Antibody substitutions against a Clostridium Cro/CI family regulator

Lysine is the signature residue of this site on a Cro/CI family transcriptional regulator from Clostridium. It recurs across the site's helices and loops, offering both a positive tip for salt bridges and a long hydrocarbon stem for packing.

Target sequence: MLKNKRLKLNLSIEELSIKLNIKEDYLRKLEDYPNTCDPDINLIIKLSKALKLNPVKVFLFFVEHIKKQDK

Starting antibody Fv: VH: EVQLVESGGGLVQPGRSLRLSCTASGFTFSDYWMSWVRQAPGKGLEWVAEIDDGTKIVHTEYAESVKGRFTISRDDSKSIVYLQMNSLRTEDTALYYCTRVDFPWGNSFDYEDGVMDVWGKGTTVTVSS VL: DIQMTQSPSSVSASVGDRVTITCRASQSIDDELNWYQQKPGKAPKLLIYAASNLQSGVPSRFSGSGSGTDFTLTISSLQPEDFASYFCQQDYERPLTFGGGTKVEME

Folding the sequences together gives this model.
Amino acid sequence: MLKNKRLKLNLSIEELSIKLNIKEDYLRKLEDYPNTCDPDINLIIKLSKALKLNPVKVFLFFVEHIKKQDK
Amino acid sequence: EVQLVESGGGLVQPGRSLRLSCTASGFTFSDYWMSWVRQAPGKGLEWVAEIDDGTKIVHTEYAESVKGRFTISRDDSKSIVYLQMNSLRTEDTALYYCTRVDFPWGNSFDYEDGVMDVWGKGTTVTVSS
Amino acid sequence: DIQMTQSPSSVSASVGDRVTITCRASQSIDDELNWYQQKPGKAPKLLIYAASNLQSGVPSRFSGSGSGTDFTLTISSLQPEDFASYFCQQDYERPLTFGGGTKVEME
């Protein structure tokens, strides 16, 4: 979801990490290992704005991965 | 009413420079990406450049044919997008359209597409000896 | 870069005809294809986005279909105001690219 949209926009990890004000390694983790992440609502909103994604879909994406991890 | 009005076109000699302006009204300009699309006389459409909304840093993209010669920029306080065109060539002769890029939600389950949903009337650039 | 090939380059048709225009991408672009209409001396107008979604205010006689590499714009019953050029455009990757256009003209 996140990585594919970033690549379609031709955004680098560096550019997006600056836009989000997060470290590059954390952004890689959000993209590749979302089940290990617990982004807050502010980060979800920033992701949605920067990647032009529906914020409800981004929220549900992370909720779904967290649910799988708890099981 | 959403409007885009281009200006700054004209007749110039090869190698010269020209700056196009596009004045936007009727929407929150800072929320939108903007682009330029050109159409040579009797020809199809060619995407030229795009600029994002500039959160923290500005992201721009260019067609290969203009990369290094053209620069897209924006001034959100004036609601204007610019296209600086340097080292103009005869093949740059075209009608240049300013476009607004929107990302509609709701129809795509996983992703939202960018669309050029508003176009200006265009401004003519003629590059001729 | 993704090349967009439209066919036919022109079609002669009469009011009431069903008109079909095709667009082929040089690689899969999923459903990330837009259709535009351009009347002589006018700016392009968005008709369809994401292959099949009608833009607000576009008449229901226009429809789009396809995914992957092959896409179709259909006008179910041509009206006098539909004589124009039509362009497809991919938004799958940069640079954004347009098809060469299809001119729909009165027979």
């Amino acid at each position: 979801m996140l990585k594919n949209k970033r690549l379609k926009l031709n955004l680098s990890i560096e550019e997006l990490s600056i836009k989000l004000n997060i470290k590059e390694d954390y952004l890689r983790k959000l993209e590749d290992y979302p089940n290990t992440c617990d982004p807050d609502i502010n980060l979800i909103i920033k992701l949605s704005k920067a990647l032009k994604l529906n914020p409800v879909k981004v929220f549900l994406f992370f909720v779904e991965h967290i649910k799988k991890q708890d099981k | 009413e959403v409007q885009l009005v281009e200006s700054g076109g004209g007749l110039v000699q090869p190698g010269r420079s020209l700056r196009l302006s596009c004045t936007a009204s009727g929407f929150t300009f800072s929320d939108y990406w903007m682009s330029w699309v050109r159409q040579a006389p009797g020809k199809g459409l060619e995407w030229v450049a795009e600029i994002d909304d500039g959160t923290k840093i500005v992201h721009t993209e260019y067609a290969e044919s203009v990369k290094g010669r053209f620069t897209i920029s924006r001034d959100d306080s004036k609601s204007i997008v610019y296209l600086q065109m340097n080292s103009l060539r005869t093949e740059d002769t075209a009608l240049y359209y300013c476009t607004r890029v929107d990302f509609p939600w709701g129809n795509s389950f996983d992703y939202e597409d960018g669309v050029m949903d508003v176009w200006g009337k265009g401004t003519t650039v003629t590059v001729s000896s | 870069d993704i090349q967009m090939t439209q066919s036919p380059s022109s079609v002669s048709a009469s009011v009431g005809d069903r008109v079909t225009i095709t667009c082929r991408a040089s690689q899969s672009i999923d459903d990330e294809l837009n259709w535009y209409q351009q009347k002589p001396g006018k700016a392009p107008k968005l008709l369809i986005y994401a292959a099949s979604n009608l833009q607000s205010g576009v008449p229901s006689r226009f429809s789009g279909s396809g995914s992957g590499t092959d896409f179709t714009l259909t006008i179910s019953s041509l009206q006098p105001e539909d004589f124009a050029s039509y362009f497809c455009q991919q938004d799958y990757e940069r640079p954004l690219t347009f098809g060469g256009g299809t001119k729909v003209e009165m027979e």

All structures and changes in binding described here come from computation rather than measurement. Antibody residues are labelled VH or VL and numbered sequentially along each chain, not by an antibody numbering scheme. Each design is compared with its parent, the best design up to that point.

1. VH D110T + VH D113G is predicted to bind far better than the starting Fv. These CDR-H3 aspartates only graze target K57 and K5, respectively. VH T110 remains just as peripheral and VH G113 has no stable contact, but VH E112, between them, gains packing against target L53. The loop may settle more comfortably, although neither substitution can be credited alone. Both are carried forward.

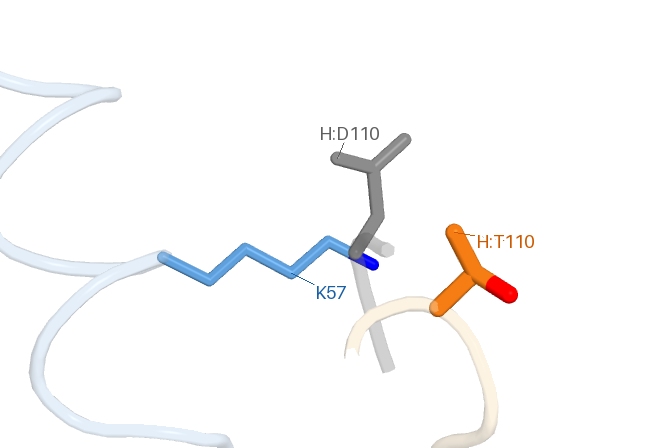
VH D110T near target K57, with the old binder laid onto the new pose, the old side chain gray, the new one orange and the target blue. Each close-up shows one of several predicted models, with close polar atoms joined by dashes; the text follows the consensus of the predictions, so the two can differ.

2. VH W105T leaves predicted binding about the same. The CDR-H3 tryptophan lies against target N54 and P55, whereas the small threonine only brushes N54. The ring's packing therefore seems to contribute little, a reminder that a large contact residue can be replaceable. The parent is kept.

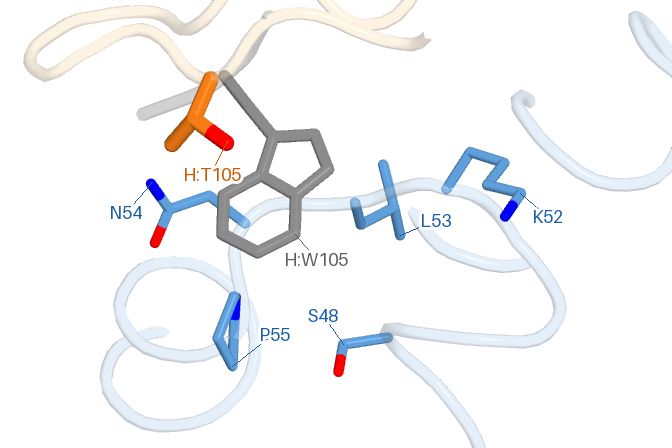
VH W105T beside target S48, K52, L53, N54 and P55.

3. VH K56P + VH N107D performs on a par with the parent in silico. In CDR-H2, proline keeps the lysine's contact with target I18 but gives up the one with K19. VH position 107, in CDR-H3, has no lasting contact before or after. Making the antibody more negative brings no evident gain here, despite the target's lysines, and neither substitution is retained.

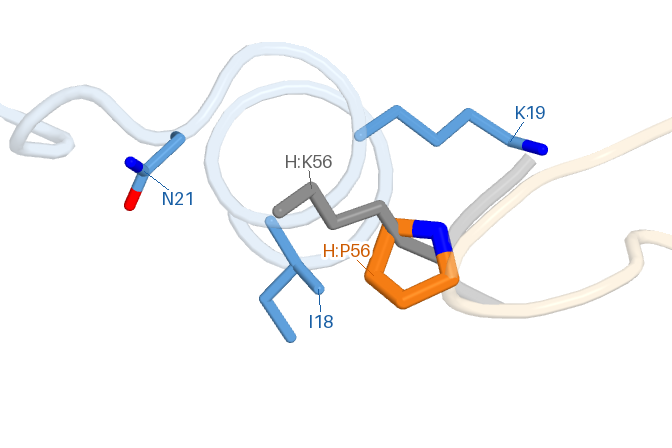
VH K56P with target I18, K19 and N21.

4. VH I57L + VL R94W is a far poorer predicted binder. The CDR-H2 isoleucine rests against target E15, I18 and K19 and makes a backbone hydrogen bond to K19, while leucine keeps only E15 and I18. In CDR-L3, the new tryptophan meets target L9, which the arginine hardly reaches. Meanwhile VH W33 loses L9, VH D53 loses its salt bridge to target K52, and new contacts form around target K49. This suggests a shifted interface, for which either substitution could be responsible.

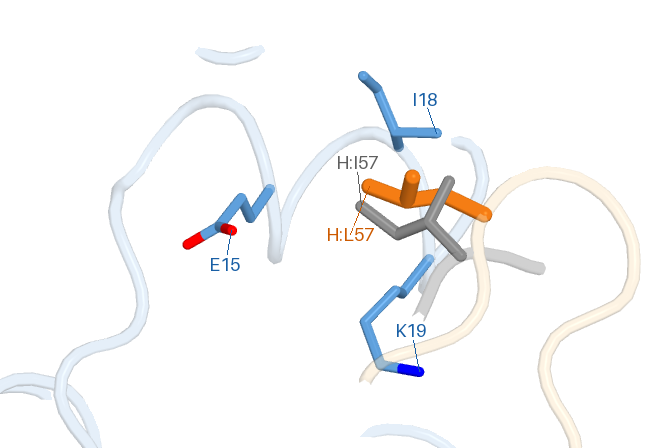
VH I57L alongside target E15, I18 and K19.

5. VH H59Y is predicted to impair binding severely. The parent's CDR-H2 histidine hydrogen bonds to the backbone of target L9 and N10 and to E15, while leaning on L11. Its compact ring has two nitrogens available for hydrogen bonding, an arrangement the longer tyrosine probably cannot mimic. The variant has no reliable modelled placement, so its own contacts are unknown.

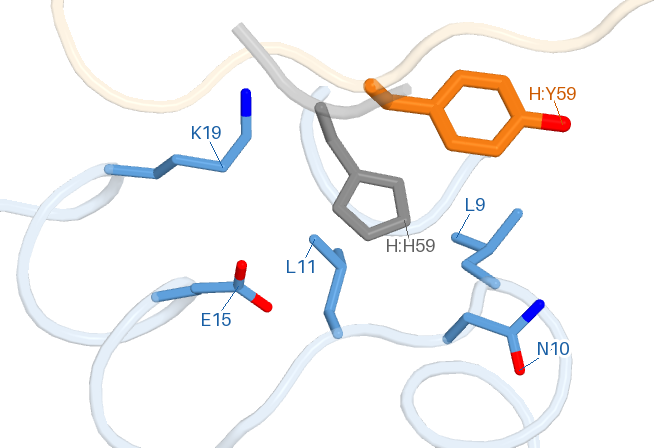
VH H59Y among target L9, N10, L11, E15 and K19.

6. With VH D52L, predicted binding is much weaker. This CDR-H2 aspartate forms a salt bridge with target K19, whereas the similarly shaped but uncharged leucine merely skims target L11. VH K56 also loses its packing against K19. A new backbone hydrogen bond from VH D53 to that lysine apparently cannot make up for the missing charge pair.

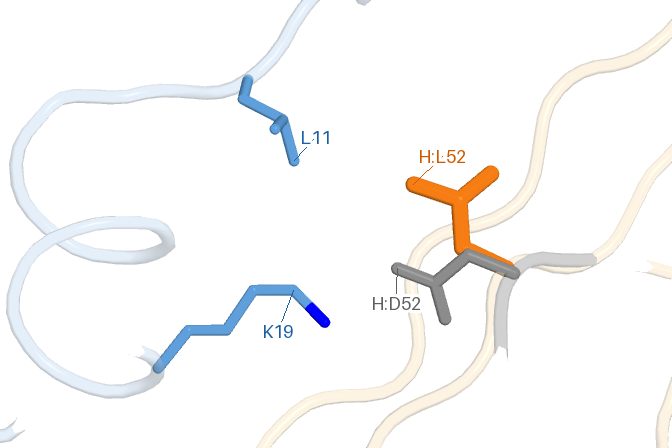
VH D52L next to target L11 and K19.

7. VH I57W + VL R94Y underperforms the parent in silico by a wide margin. The tryptophan keeps the backbone hydrogen bond to target K19, trades packing against K19 for E14, and adds a hydrogen bond to E15. The tyrosine settles against target L9. As in design 4, VH W33 loses L9 and VH D53 turns from target K52 to K49. Attractive local contacts may come at the expense of the wider fit, though the two substitutions cannot be judged separately.

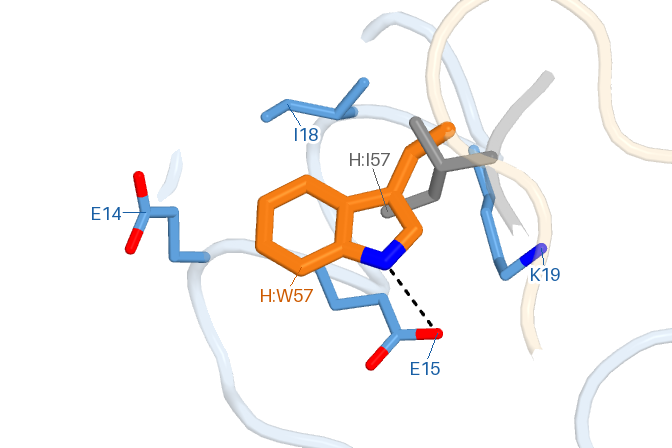
VH I57W with target E14, E15, I18 and K19.

8. VH H59I is predicted to bind far worse. Isoleucine preserves the contact with target L11, but its nonpolar side chain makes none of the histidine's hydrogen bonds. VH W33 again loses target L9, and the VH D53 salt bridge moves from target K52 to K49. Hydrophobic contact alone appears insufficient at this position.

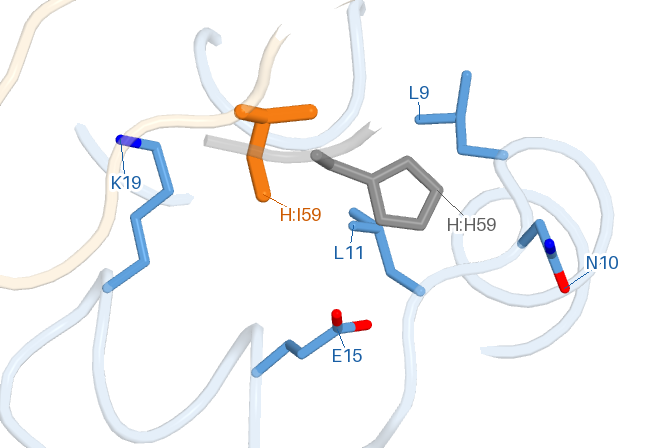
VH H59I beside target L9, N10, L11, E15 and K19.

9. VH H59L + VH W105Q makes predicted binding much weaker. Leucine cannot supply the histidine's side-chain hydrogen bonds, and glutamine lacks the ring that covers target N54 and P55. No trustworthy pose emerges to show the new contacts. Designs 2, 5 and 8 point to the loss of histidine as the likelier cause, without clearing the glutamine.

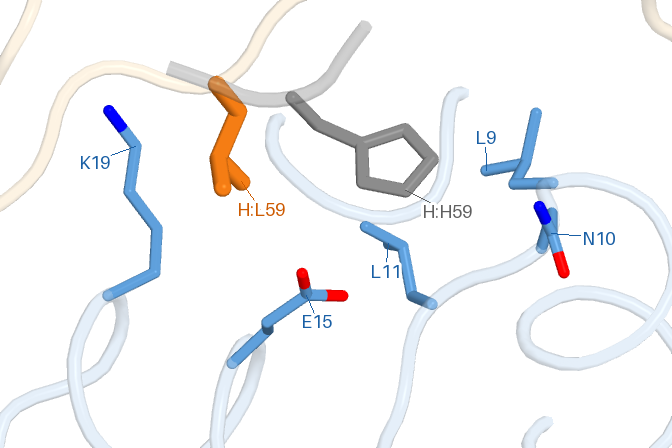
VH H59L near target L9, N10, L11, E15 and K19.

10. VH D52E yields a much poorer predicted binder. Glutamate retains the charge that pairs with target K19 in the parent, but is one methylene longer. The modelled complex is too uncertain to read for contacts. Together with design 6, the result suggests that this position needs the short reach of aspartate as well as its charge.

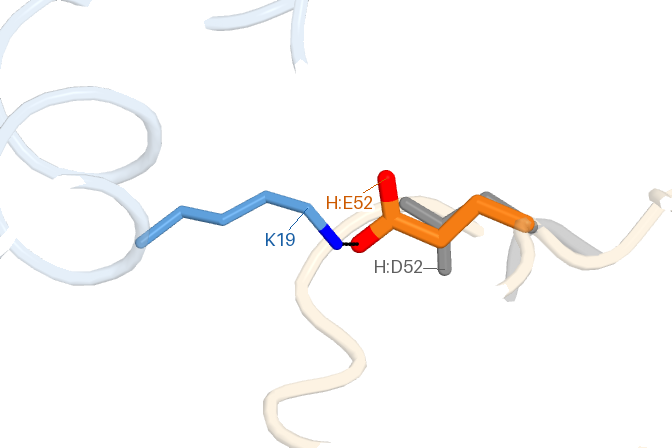
VH D52E and target K19.

11. VH W33Q + VH D52S is predicted to impair binding greatly. In the parent, the CDR-H1 tryptophan spans target L9 and K52, offering a broad face suited to a leucine and a lysine stem. This design removes both that ring and the acid that pairs with target K19, and it cannot be placed on the target with confidence. Since other substitutions at VH D52 are costly alone, the tryptophan's share is unresolved.

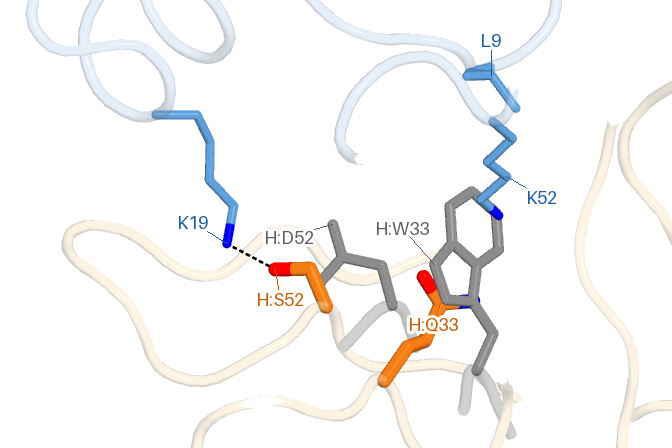
VH W33Q + VH D52S with target L9, K19 and K52.

12. VH T55I is predicted to improve binding over the parent, which is still design 1. There, the CDR-H2 threonine makes only glancing contact with target K19 and K49. Isoleucine nestles against K49 and makes a backbone hydrogen bond to K19, a bond also seen at this position in the starting Fv. The larger nonpolar side chain plausibly suits the lysine stem and steadies the loop. This design becomes the parent.

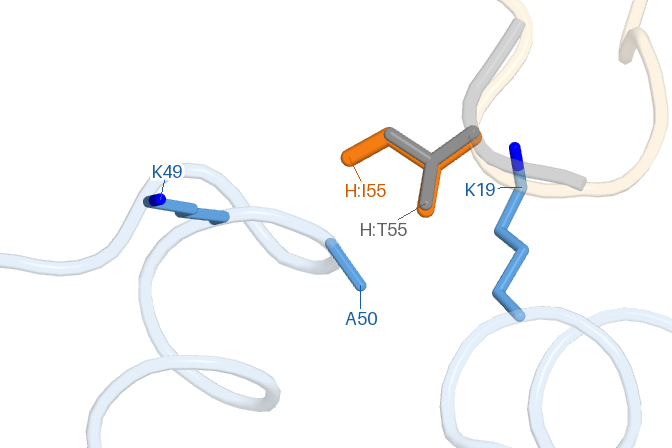
VH T55I beside target K19, K49 and A50.

13. VH E112Y falls far below the new parent in predicted binding. Tyrosine keeps the backbone hydrogen bond to target K5 and the contact with L53, and even adds packing against K5, but the salt bridge to K57 disappears. VH I55 also loses target K49, and VH F109 loses target V56. Charge pairing seems more valuable here than extra aromatic surface.

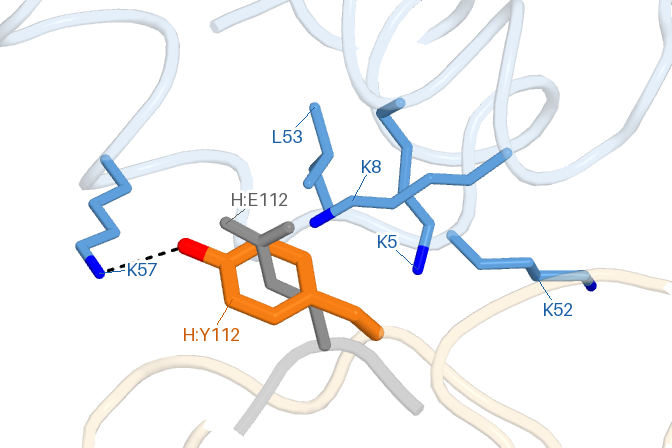
VH E112Y among target K5, K8, K52, L53 and K57.

14. VH F103M + VH T110R strongly underperforms in silico. In CDR-H3, methionine touches target K52 as phenylalanine does, and arginine stays at the fringe, near target N54 and K57. Elsewhere, VL E32 and VL D91 gain salt bridges to target K5 and K52, respectively, while VH D53, I55 and I57 lose contacts with target K52, K49 and E15. The target may tilt toward VL, but the local contacts do not reveal which substitution is responsible.

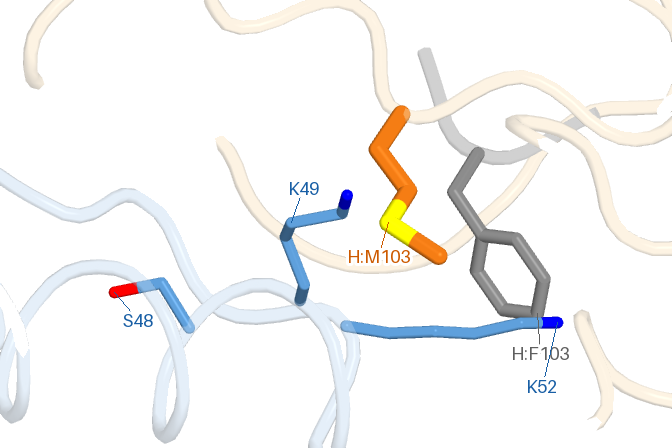
VH F103M near target S48, K49 and K52.

15. VH V58D + VL Y92T is predicted to bind much worse, so the parent stands. The CDR-L3 tyrosine lies along target K8, which the shorter threonine scarcely reaches. VH position 58 has no persistent target contact in either form, though a charge there could disturb CDR-H2 from within. Either effect, or both, might explain the decline.

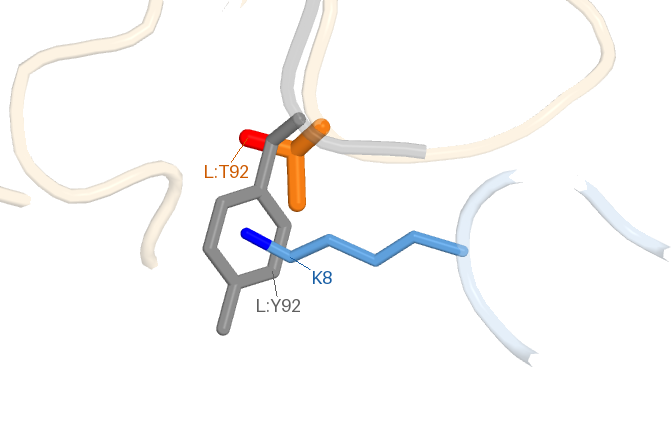
VL Y92T next to target K8.

The best design overall is design 12, carrying VH T55I + VH D110T + VH D113G. Its predicted binding is far stronger than that of the starting Fv, and its interface is modelled with moderate confidence.

Final sequence: VH: EVQLVESGGGLVQPGRSLRLSCTASGFTFSDYWMSWVRQAPGKGLEWVAEIDDGIKIVHTEYAESVKGRFTISRDDSKSIVYLQMNSLRTEDTALYYCTRVDFPWGNSFTYEGGVMDVWGKGTTVTVSS VL: DIQMTQSPSSVSASVGDRVTITCRASQSIDDELNWYQQKPGKAPKLLIYAASNLQSGVPSRFSGSGSGTDFTLTISSLQPEDFASYFCQQDYERPLTFGGGTKVEME

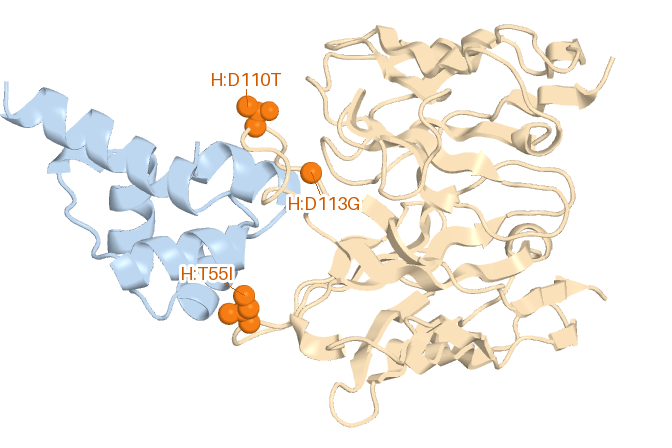
The whole final complex, with the target pale blue, the binder pale orange and the side chains that differ from the start as orange spheres.

Against this target, the predictions favor precisely placed acids over negative charge in general. They support aspartate at VH 52 for target K19 and glutamate at VH 112 for target K57, along with histidine at VH 59 to hydrogen bond with target L9, N10 and E15. They also prefer nonpolar isoleucine at VH 55 against target K49, and the uncharged pair VH T110 and G113 over the original aspartates.

Evidence from combined substitutions, which is less direct, favors keeping VH I57 against the target's E15 to K19 stretch, and aromatic rings at VH W33, VH F103 and VL Y92 against target L9, K52 and K8. Salt bridges from VH D53 to target K52 and from VL E32 to target K8 are also part of the final model, though neither position is varied. VH 56, 105 and 107 appear to allow some change. The predictions argue against lengthening or neutralizing VH D52, trading VH H59 or E112 for hydrophobic bulk, and gaining new contacts at the cost of those that CDR-H2 already makes.